# A helical minibinder on a DUF2958 domain-containing protein

The surface this binder covers on its target, a DUF2958 domain-containing protein, is a stretch of strands rich in aromatic side chains, bordered by loops and dotted with glutamates. All structures and binding effects described here come from a prediction model, with none measured in the laboratory.

Target sequence: MQLITDEIRRQLPPLYTTENTSDPVAWVKYFTPDSSWTWYAAEFDGQDTFFGLVQGLEEELGYFSLAELQQARGPSGLPIERDLHFQPTPLSQLRQRIRT

Starting binder, 94 residues: QGKSESKLKKKLRRRADLLYLKIRFLMNMQISSEQMLEEREARIAAAAGNPAEQAELEFQKAFYKARKERSMKRFRKDIRRDFRKLQALAEELQ

The predicted pose of the binder on its target:
């Protein structure tokens, strides 16, 4: 499955675009079909680096790699998929409150 | 002029506040990641004899570790970038 498309590249703003935004929008969701990891991307550098919300062993804002997502295989050997039904959603609606 | 200096001082303060928040975030990230990796190692040891559970726990540990290291490395670059911008603004104010 293609994790990044021309439409997604057009929708995702560059890194640092939302650094002064209180509630950035996630434009794309990736997930592990054979585990419990989810990624919501809010920014992309056009090549490899996303910034967004990661829900795995814990929930946090951070950076993640397109190449890593493309190469990753879950515990049953399944690749990471893109949620084709995901609608752009503010991060506040996707996460629990993060302590600072 | 006073207006230009006032705008520069506000911009300097804003950037310093953002830098401080990023440093705090990175410190918390490092502490929490060390605690999480220790917990994962303990759970892997406790899952001896259950290959399916061990495979999931090893995947989670390895993927979490690699991603965290890359994310923290990137945040360190962000802090250096923001610090250089802060220095440039401070020089402008003299």
């Amino acid at each position: 499955m293609q994790l990044i498309t021309d439409e997604i590249r057009r929708q995702l703003p560059p890194l640092y675009t939302t650094e002064n935004t209180s509630d950035p929008v996630a434009w794309v969701k990736y997930f592990t079909p054979d585990s419990s990891w989810t990624w919501y991307a809010a920014e992309f550098d056009g090549q490899d680096t996303f910034f967004g919300l990661v829900q795995g062993l814990e929930e946090e804002l951070g950076y993640f790699s397109l190449a890593e997502l493309q190469q990753a295989r879950g515990p049953s050997g399944l690749p990471i998929e893109r949620d084709l039904h995901f609608q752009p959603t503010p991060l506040s609606q996707l996460r629990q409150r993060i302590r600072t | 002029q006073g207006k230009s200096e006032s705008k520069l001082k506000k911009k300097l303060r804003r950037r310093a506040d953002l830098l401080y928040l990023k440093i705090r975030f990175l410190m918390n990230m490092q502490i929490s990641s060390e605690q999480m990796l220790e917990e994962r190692e303990a759970r892997i040891a406790a899952a001896a004899g259950n290959p399916a559970e061990q495979a999931e726990l090893e995947f989670q540990k390895a993927f979490y570790k690699a991603r965290k290291e890359r994310s923290m490395k990137r945040f360190r670059k962000d802090i250096r970038r923001d610090f250089r911008k802060l220095q440039a603004l401070a020089e402008e104010l003299q």

The binder meets this surface mainly with its second helix, where substitutions lie unless stated otherwise. Each design is built on and compared with the template, the best design so far. Residues belong to the binder unless labelled as the target's.

## The aromatic strands and their edges

The first design combines F63W, Y64H and R81F. F63 rests on target W37, W39 and A72; Y64 touches target W37 and L57 and hydrogen-bonds to target E58; R81 lies against target Y16 and pairs with target E19. Computed binding goes down sharply. No reliable pose emerges, so the cause cannot be traced.

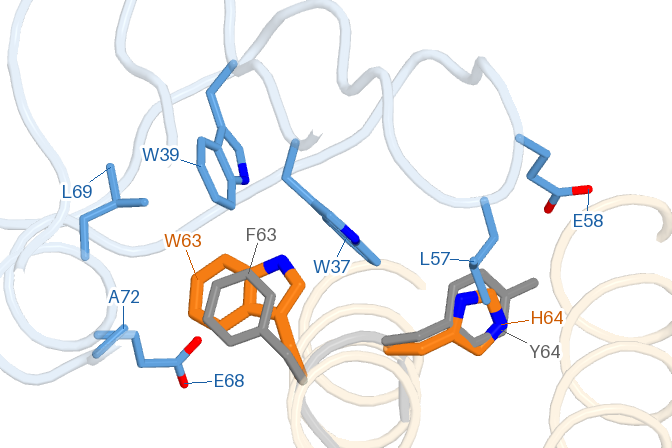
F63W and Y64H near target W37, W39, L57 and E58, with old side chains gray, new ones orange and target residues blue. Only one of the repeated predictions is pictured each time, with dashes for its possible hydrogen bonds; some don't hold up in repeat predictions, and the text doesn't count them.

R74V replaces an arginine that hydrogen-bonds to target Y16 and leans on target Y63. The calculation strongly disfavors it and finds no dependable placement. Valine branches close to the backbone and may fit this spot poorly, though there are no contacts to confirm that.

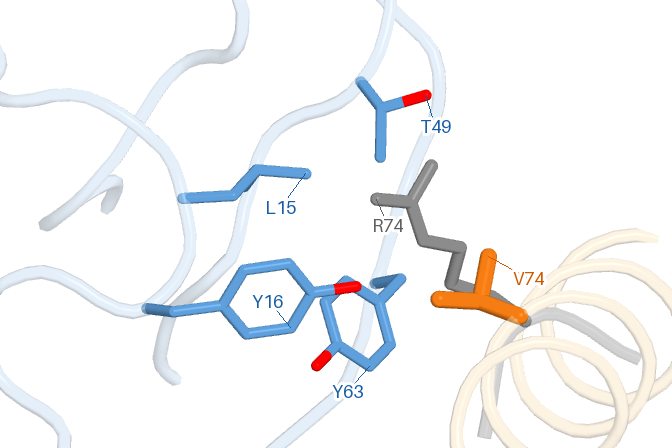
R74V beside target Y16 and Y63.

R67Q changes a residue that touches target V54 and F64 and forms a salt bridge with target E60. By the model, this design is far more likely to bind, and it becomes the template. Glutamine keeps the nonpolar contacts and trades the salt bridge for a hydrogen bond to the backbone of target Y63, while R70 gains contact with target F64. A smaller, neutral polar group probably settles among these hydrophobic residues more easily than a charge does.

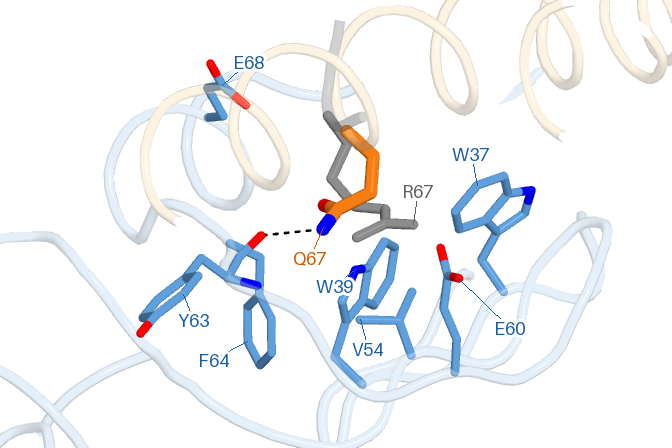
R67Q among target V54, E60, Y63 and F64.

## The loop around target P75 and the neighboring tryptophans

F59L and F63Y come together. F59 spreads across target T32, S35, W37 and the R73–G74–P75 loop, while F63 sits on target W37, W39 and A72. Computed binding drops steeply. The model cannot place the binder with confidence, leaving each substitution's share unclear.

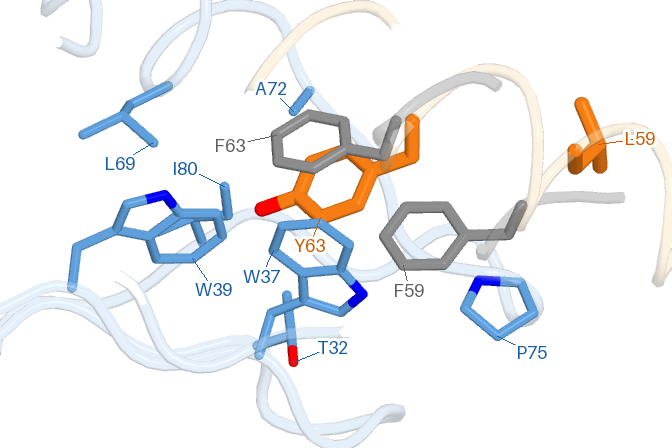
F59L and F63Y, overlaid on the template's pose, near target W37, W39, A72 and P75.

The next design carries E56D, Y64K and R74T. In the template, E56 hydrogen-bonds to target S35, Y64 spans target W37, L57 and E58, and R74 meets target Y16 and Y63. The combination is heavily disfavored by the calculation, again without a trustworthy pose. Losing the tyrosine ring or putting another branched residue at 74 could each contribute.

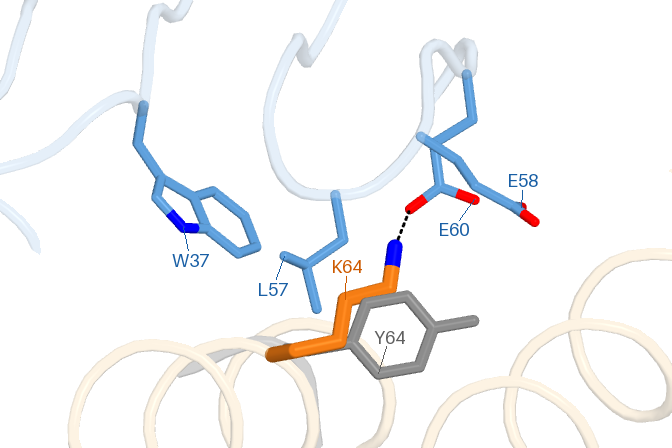
Y64K near target W37, L57, E58 and E60.

F59L now appears alone, removing the ring that lies between target W37 and the P75 loop. Computed binding goes down. Leucine reaches only target G74 and P75, and the hydrogen bond from E56 to target S35 disappears, suggesting that this site needs a broad, flat side chain. The fall is milder than with F63Y included, so that tyrosine probably did harm of its own.

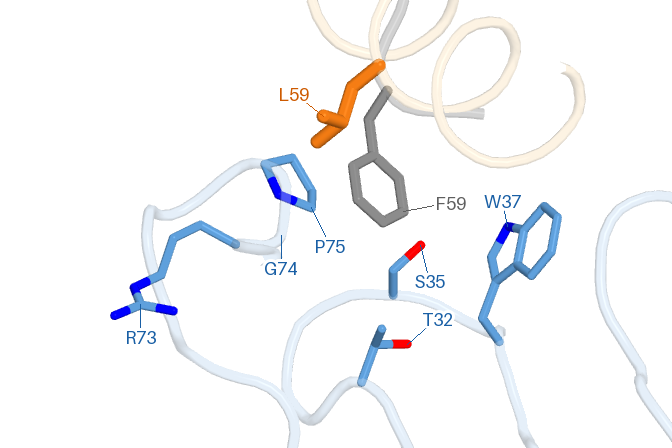
F59L beside target S35, W37, G74 and P75.

F59W is joined by S71V and D78A. F59 covers the same loop, S71 hydrogen-bonds to the backbone of target Y63, and D78 hydrogen-bonds to target Y16 and Y63. The model makes this design much less likely to bind. Tryptophan keeps the old contacts and adds a hydrogen bond to the backbone of target R73. However, V71 only presses against target Y63, F64 and S65, A78 makes no lasting contact, and the binder shifts. The lost hydrogen bonds may have helped hold the helix in position.

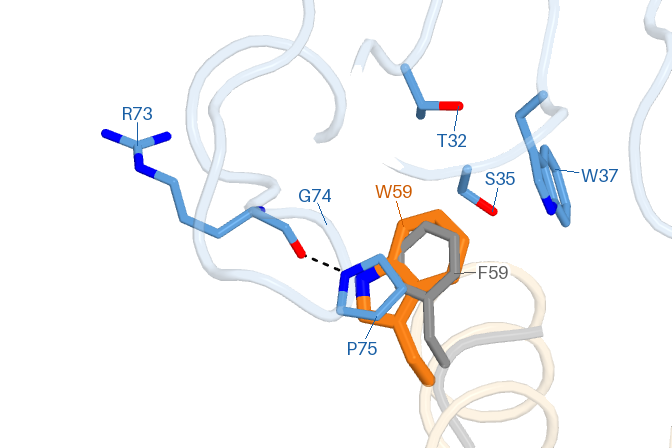
F59W near target S35, W37, R73 and P75.

Another design pairs F59W, at that loop contact, with A66Q, where alanine has no consistent partner. The calculation favors it, and both substitutions enter the template. W59 again bonds to the backbone of target R73, Q66 reaches target E68, and Q67 moves its hydrogen bond to target W39. Tryptophan plausibly suits the loop because it offers both a wide ring and an NH donor, though the gain belongs to the pair. This also casts suspicion on S71V and D78A in the preceding design.

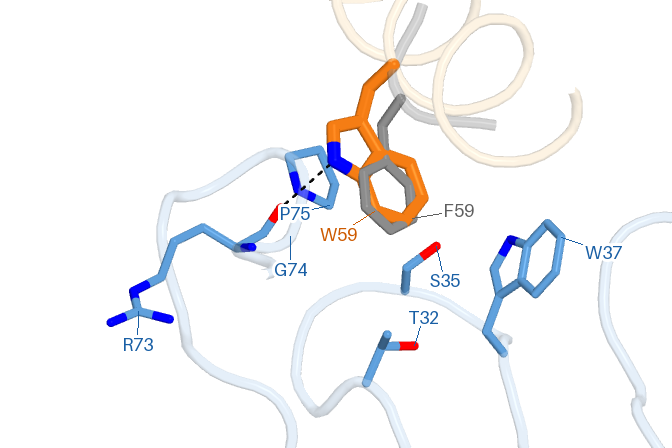
F59W against target W37 and the loop of R73, G74 and P75.

F25A, in the first helix, accompanies Q60E and Q67W. F25 grazes target L61; Q60 hydrogen-bonds to target S35 and W37 and touches target L57; Q67 lies on target W37 and bonds to target W39. Computed binding goes down. A25 loses touch, E60 retains only target L57, and W67 contacts target W37, V54 and E60 without the hydrogen bond. Bulk at 67 may be unwelcome, but its effect is not isolated.

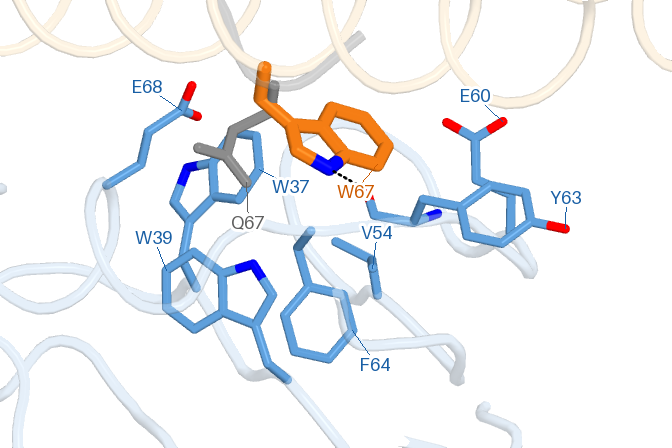
Q67W among target W37, W39, V54 and E60.

## The tyrosines at target positions 16 and 63

Q60E returns with D78A and R81H. Q60 bonds to target S35 and W37, D78 bonds to target Y16 and Y63, and R81 rests on target Y16. This design is less likely to bind, by the model. All three new residues keep nonpolar contacts, but the hydrogen bonds from 60 and 78 vanish, as does that from Q67 to target W39. These combined losses may outweigh the new salt bridges from R74 to target D48 and E68.

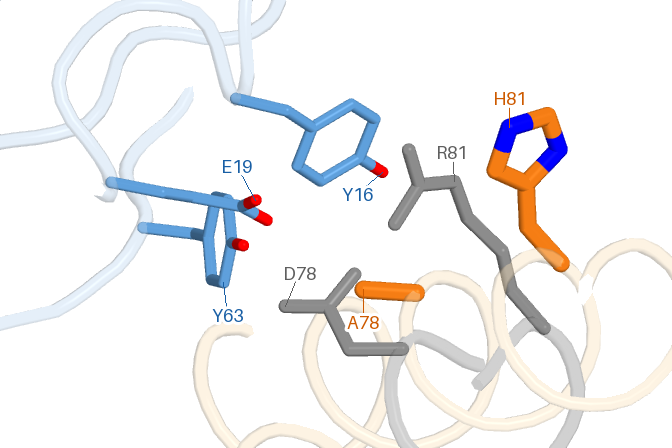
D78A and R81H near target Y16, E19 and Y63.

Q60E is next combined with R74G and F75W. Q60 has its bonds to target S35 and W37, R74 meets target Y16 and Y63, and F75 lies on target G62 and Y63. Computed binding goes up, and the template takes all three substitutions. E60 keeps the bond to target W37, G74 only brushes target Y63, and W75 extends across target F51, L61 and Y63. The larger ring may cover this hydrophobic patch better, although no design tests it alone. Arginine at 74 is dispensable in this setting, which fits the idea that branching troubled valine and threonine.

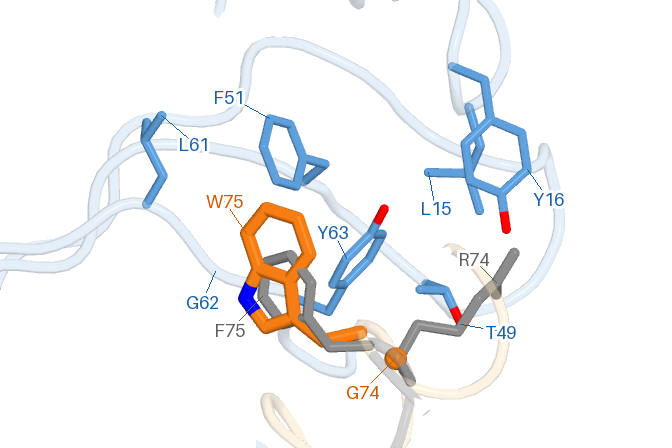
F75W and R74G near target Y16, F51, L61 and Y63.

L18I and R40Q, both in the first helix, come with D78A. L18 has no regular partner, R40 touches target L57, and D78 contacts target Y16 and Y63, bonding to the latter while sitting near the like charge of target E19. Computed binding is essentially unchanged, so the template stays. I18 remains out of contact, Q40 skims target L57, and A78 keeps target Y16. Relief from charge repulsion may offset the lost hydrogen bond.

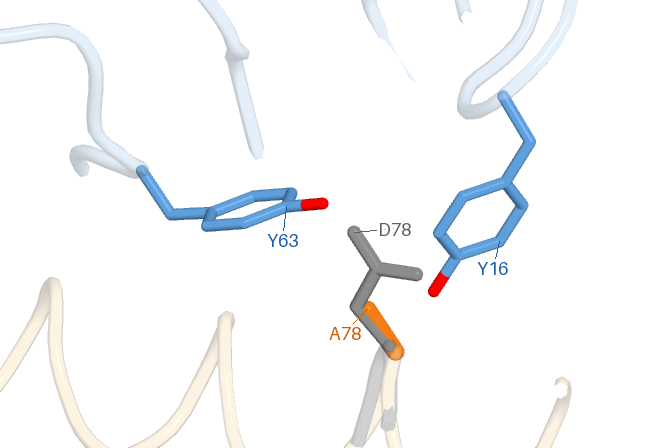
D78A beside target Y16 and Y63.

## The tryptophan patch and the acidic rim

Y64P, D78N and K85E alter the tyrosine on target W37, L57 and E58, the aspartate on target Y16 and Y63, and a lysine just reaching target E19. The calculation strongly disfavors this design and yields no credible pose. Proline is the likeliest cause, since it removes the ring and disrupts helical backbone bonding, though E85 could also repel target E19.

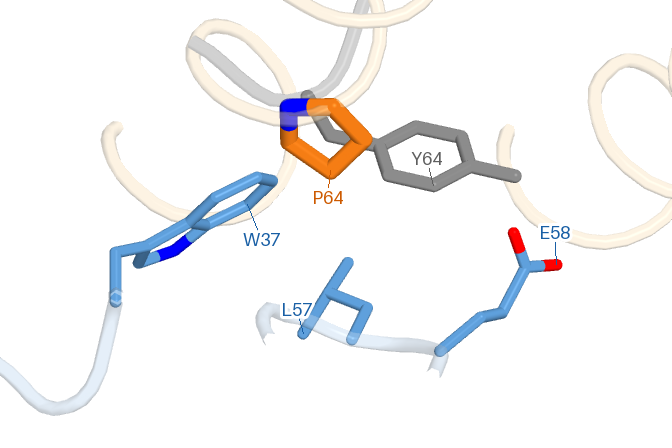
Y64P, overlaid on the template's pose, near target W37, L57 and E58.

F63L replaces the ring lying on target W37 and W39. By the model, the design is about as likely to bind as the template, which is retained. Leucine touches both tryptophans too, suggesting that hydrophobic coverage matters more here than aromaticity.

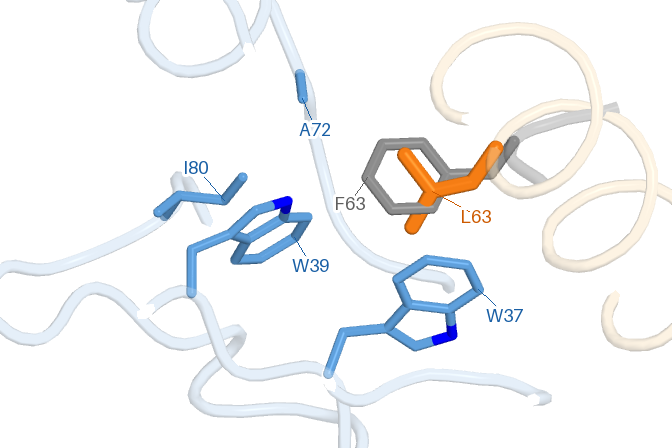
F63L against target W37 and W39.

R81H and K85V change an arginine that rests on target Y16 and pairs with target E19, and a lysine at the fringe of that glutamate. Computed binding holds level, and neither is kept. H81 still meets target Y16, but the salt bridge is gone and V85 makes no stable contact. Charge pairing at this edge appears to contribute little.

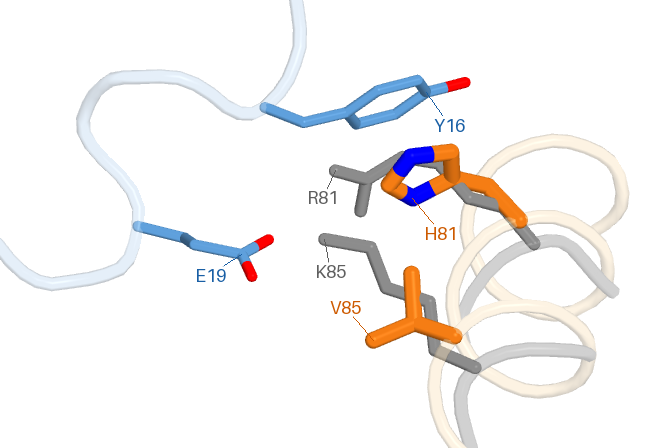
R81H and K85V near target Y16 and E19.

M29R changes a first-helix methionine that only just reaches target E60. The calculation shows no real preference, leaving the template in place. R29 forms a salt bridge with that glutamate, and S32 gains a hydrogen bond to target E58. Such bonds may merely replace ones these groups already make with water.

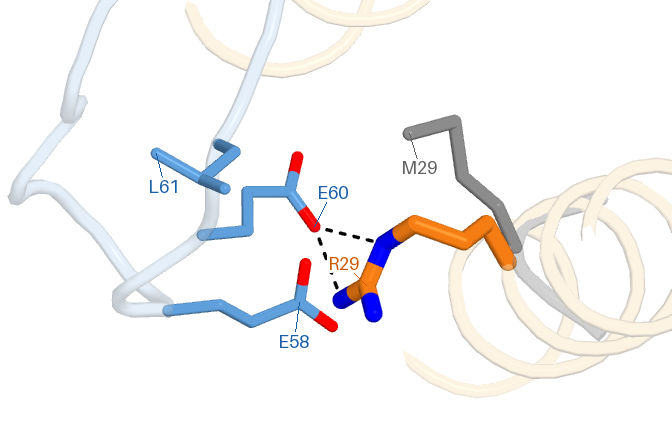
M29R near target E58, E60 and L61.

E56R, E60D and F63W are tried together. E56 brushes target P75, E60 bonds to target W37 and touches target L57, and F63 covers target W37 and W39. Computed binding barely moves, and the template stands. R56 remains marginal, D60 adds a hydrogen bond to target S35, and W63 extends to target E68 and A72. Tryptophan seems tolerable at 63, making it a weaker suspect for the first design's drop.

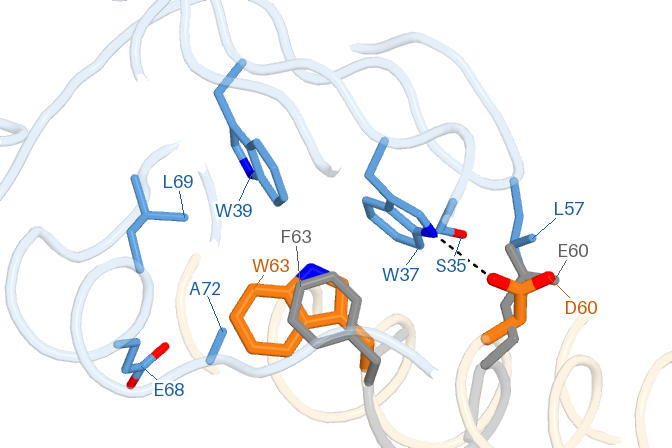
F63W and E60D near target S35, W37, W39 and A72.

## The whole interface

The best design carries F59W, Q60E, A66Q, Q67 from R67Q, R74G and F75W. Its computed binding is far above the starting binder's, and its predicted interface is confident.

Final binder: QGKSESKLKKKLRRRADLLYLKIRFLMNMQISSEQMLEEREARIAAAAGNPAEQAELEWEKAFYKQQKERSMKGWRKDIRRDFRKLQALAEELQ

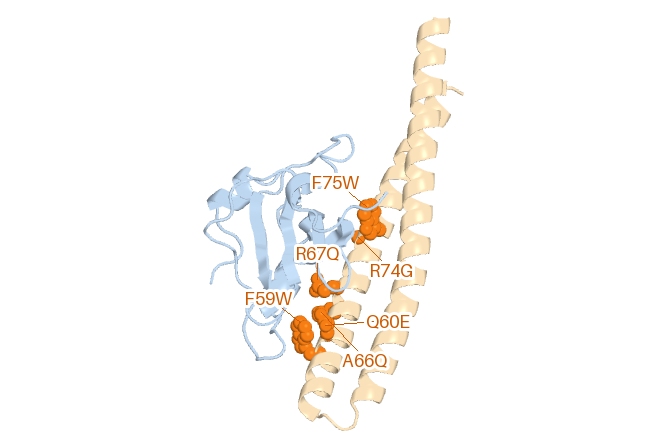
The final complex, with the target pale blue, the binder pale orange and side chains that differ from the start as orange spheres.

The predictions favor a helix that lays large rings on the target's nonpolar patches: tryptophan at 59 against the target's P75 loop, tyrosine at 64 across target W37, L57 and E58, and tryptophan at 75 over target F51, L61 and Y63. Both tryptophans arrived alongside other substitutions. Position 63 suits a hydrophobic side chain on target W37 and W39, with phenylalanine, leucine and tryptophan all accommodated.

Between the rings, the calculation favors modest polar side chains. Glutamine at 67 has the clearest individual support, while S71 bonds to the backbone of target Y63 and position 60 to target W37.

The predictions argue against leucine at 59, arginine at 67 and valine at 74. With less certainty, because other substitutions came along, they discourage replacing Y64 or S71, or placing tyrosine at 63, tryptophan at 67 or threonine at 74. Adding or removing a salt bridge on the acidic rim, at 29 or 81, makes little difference to computed binding.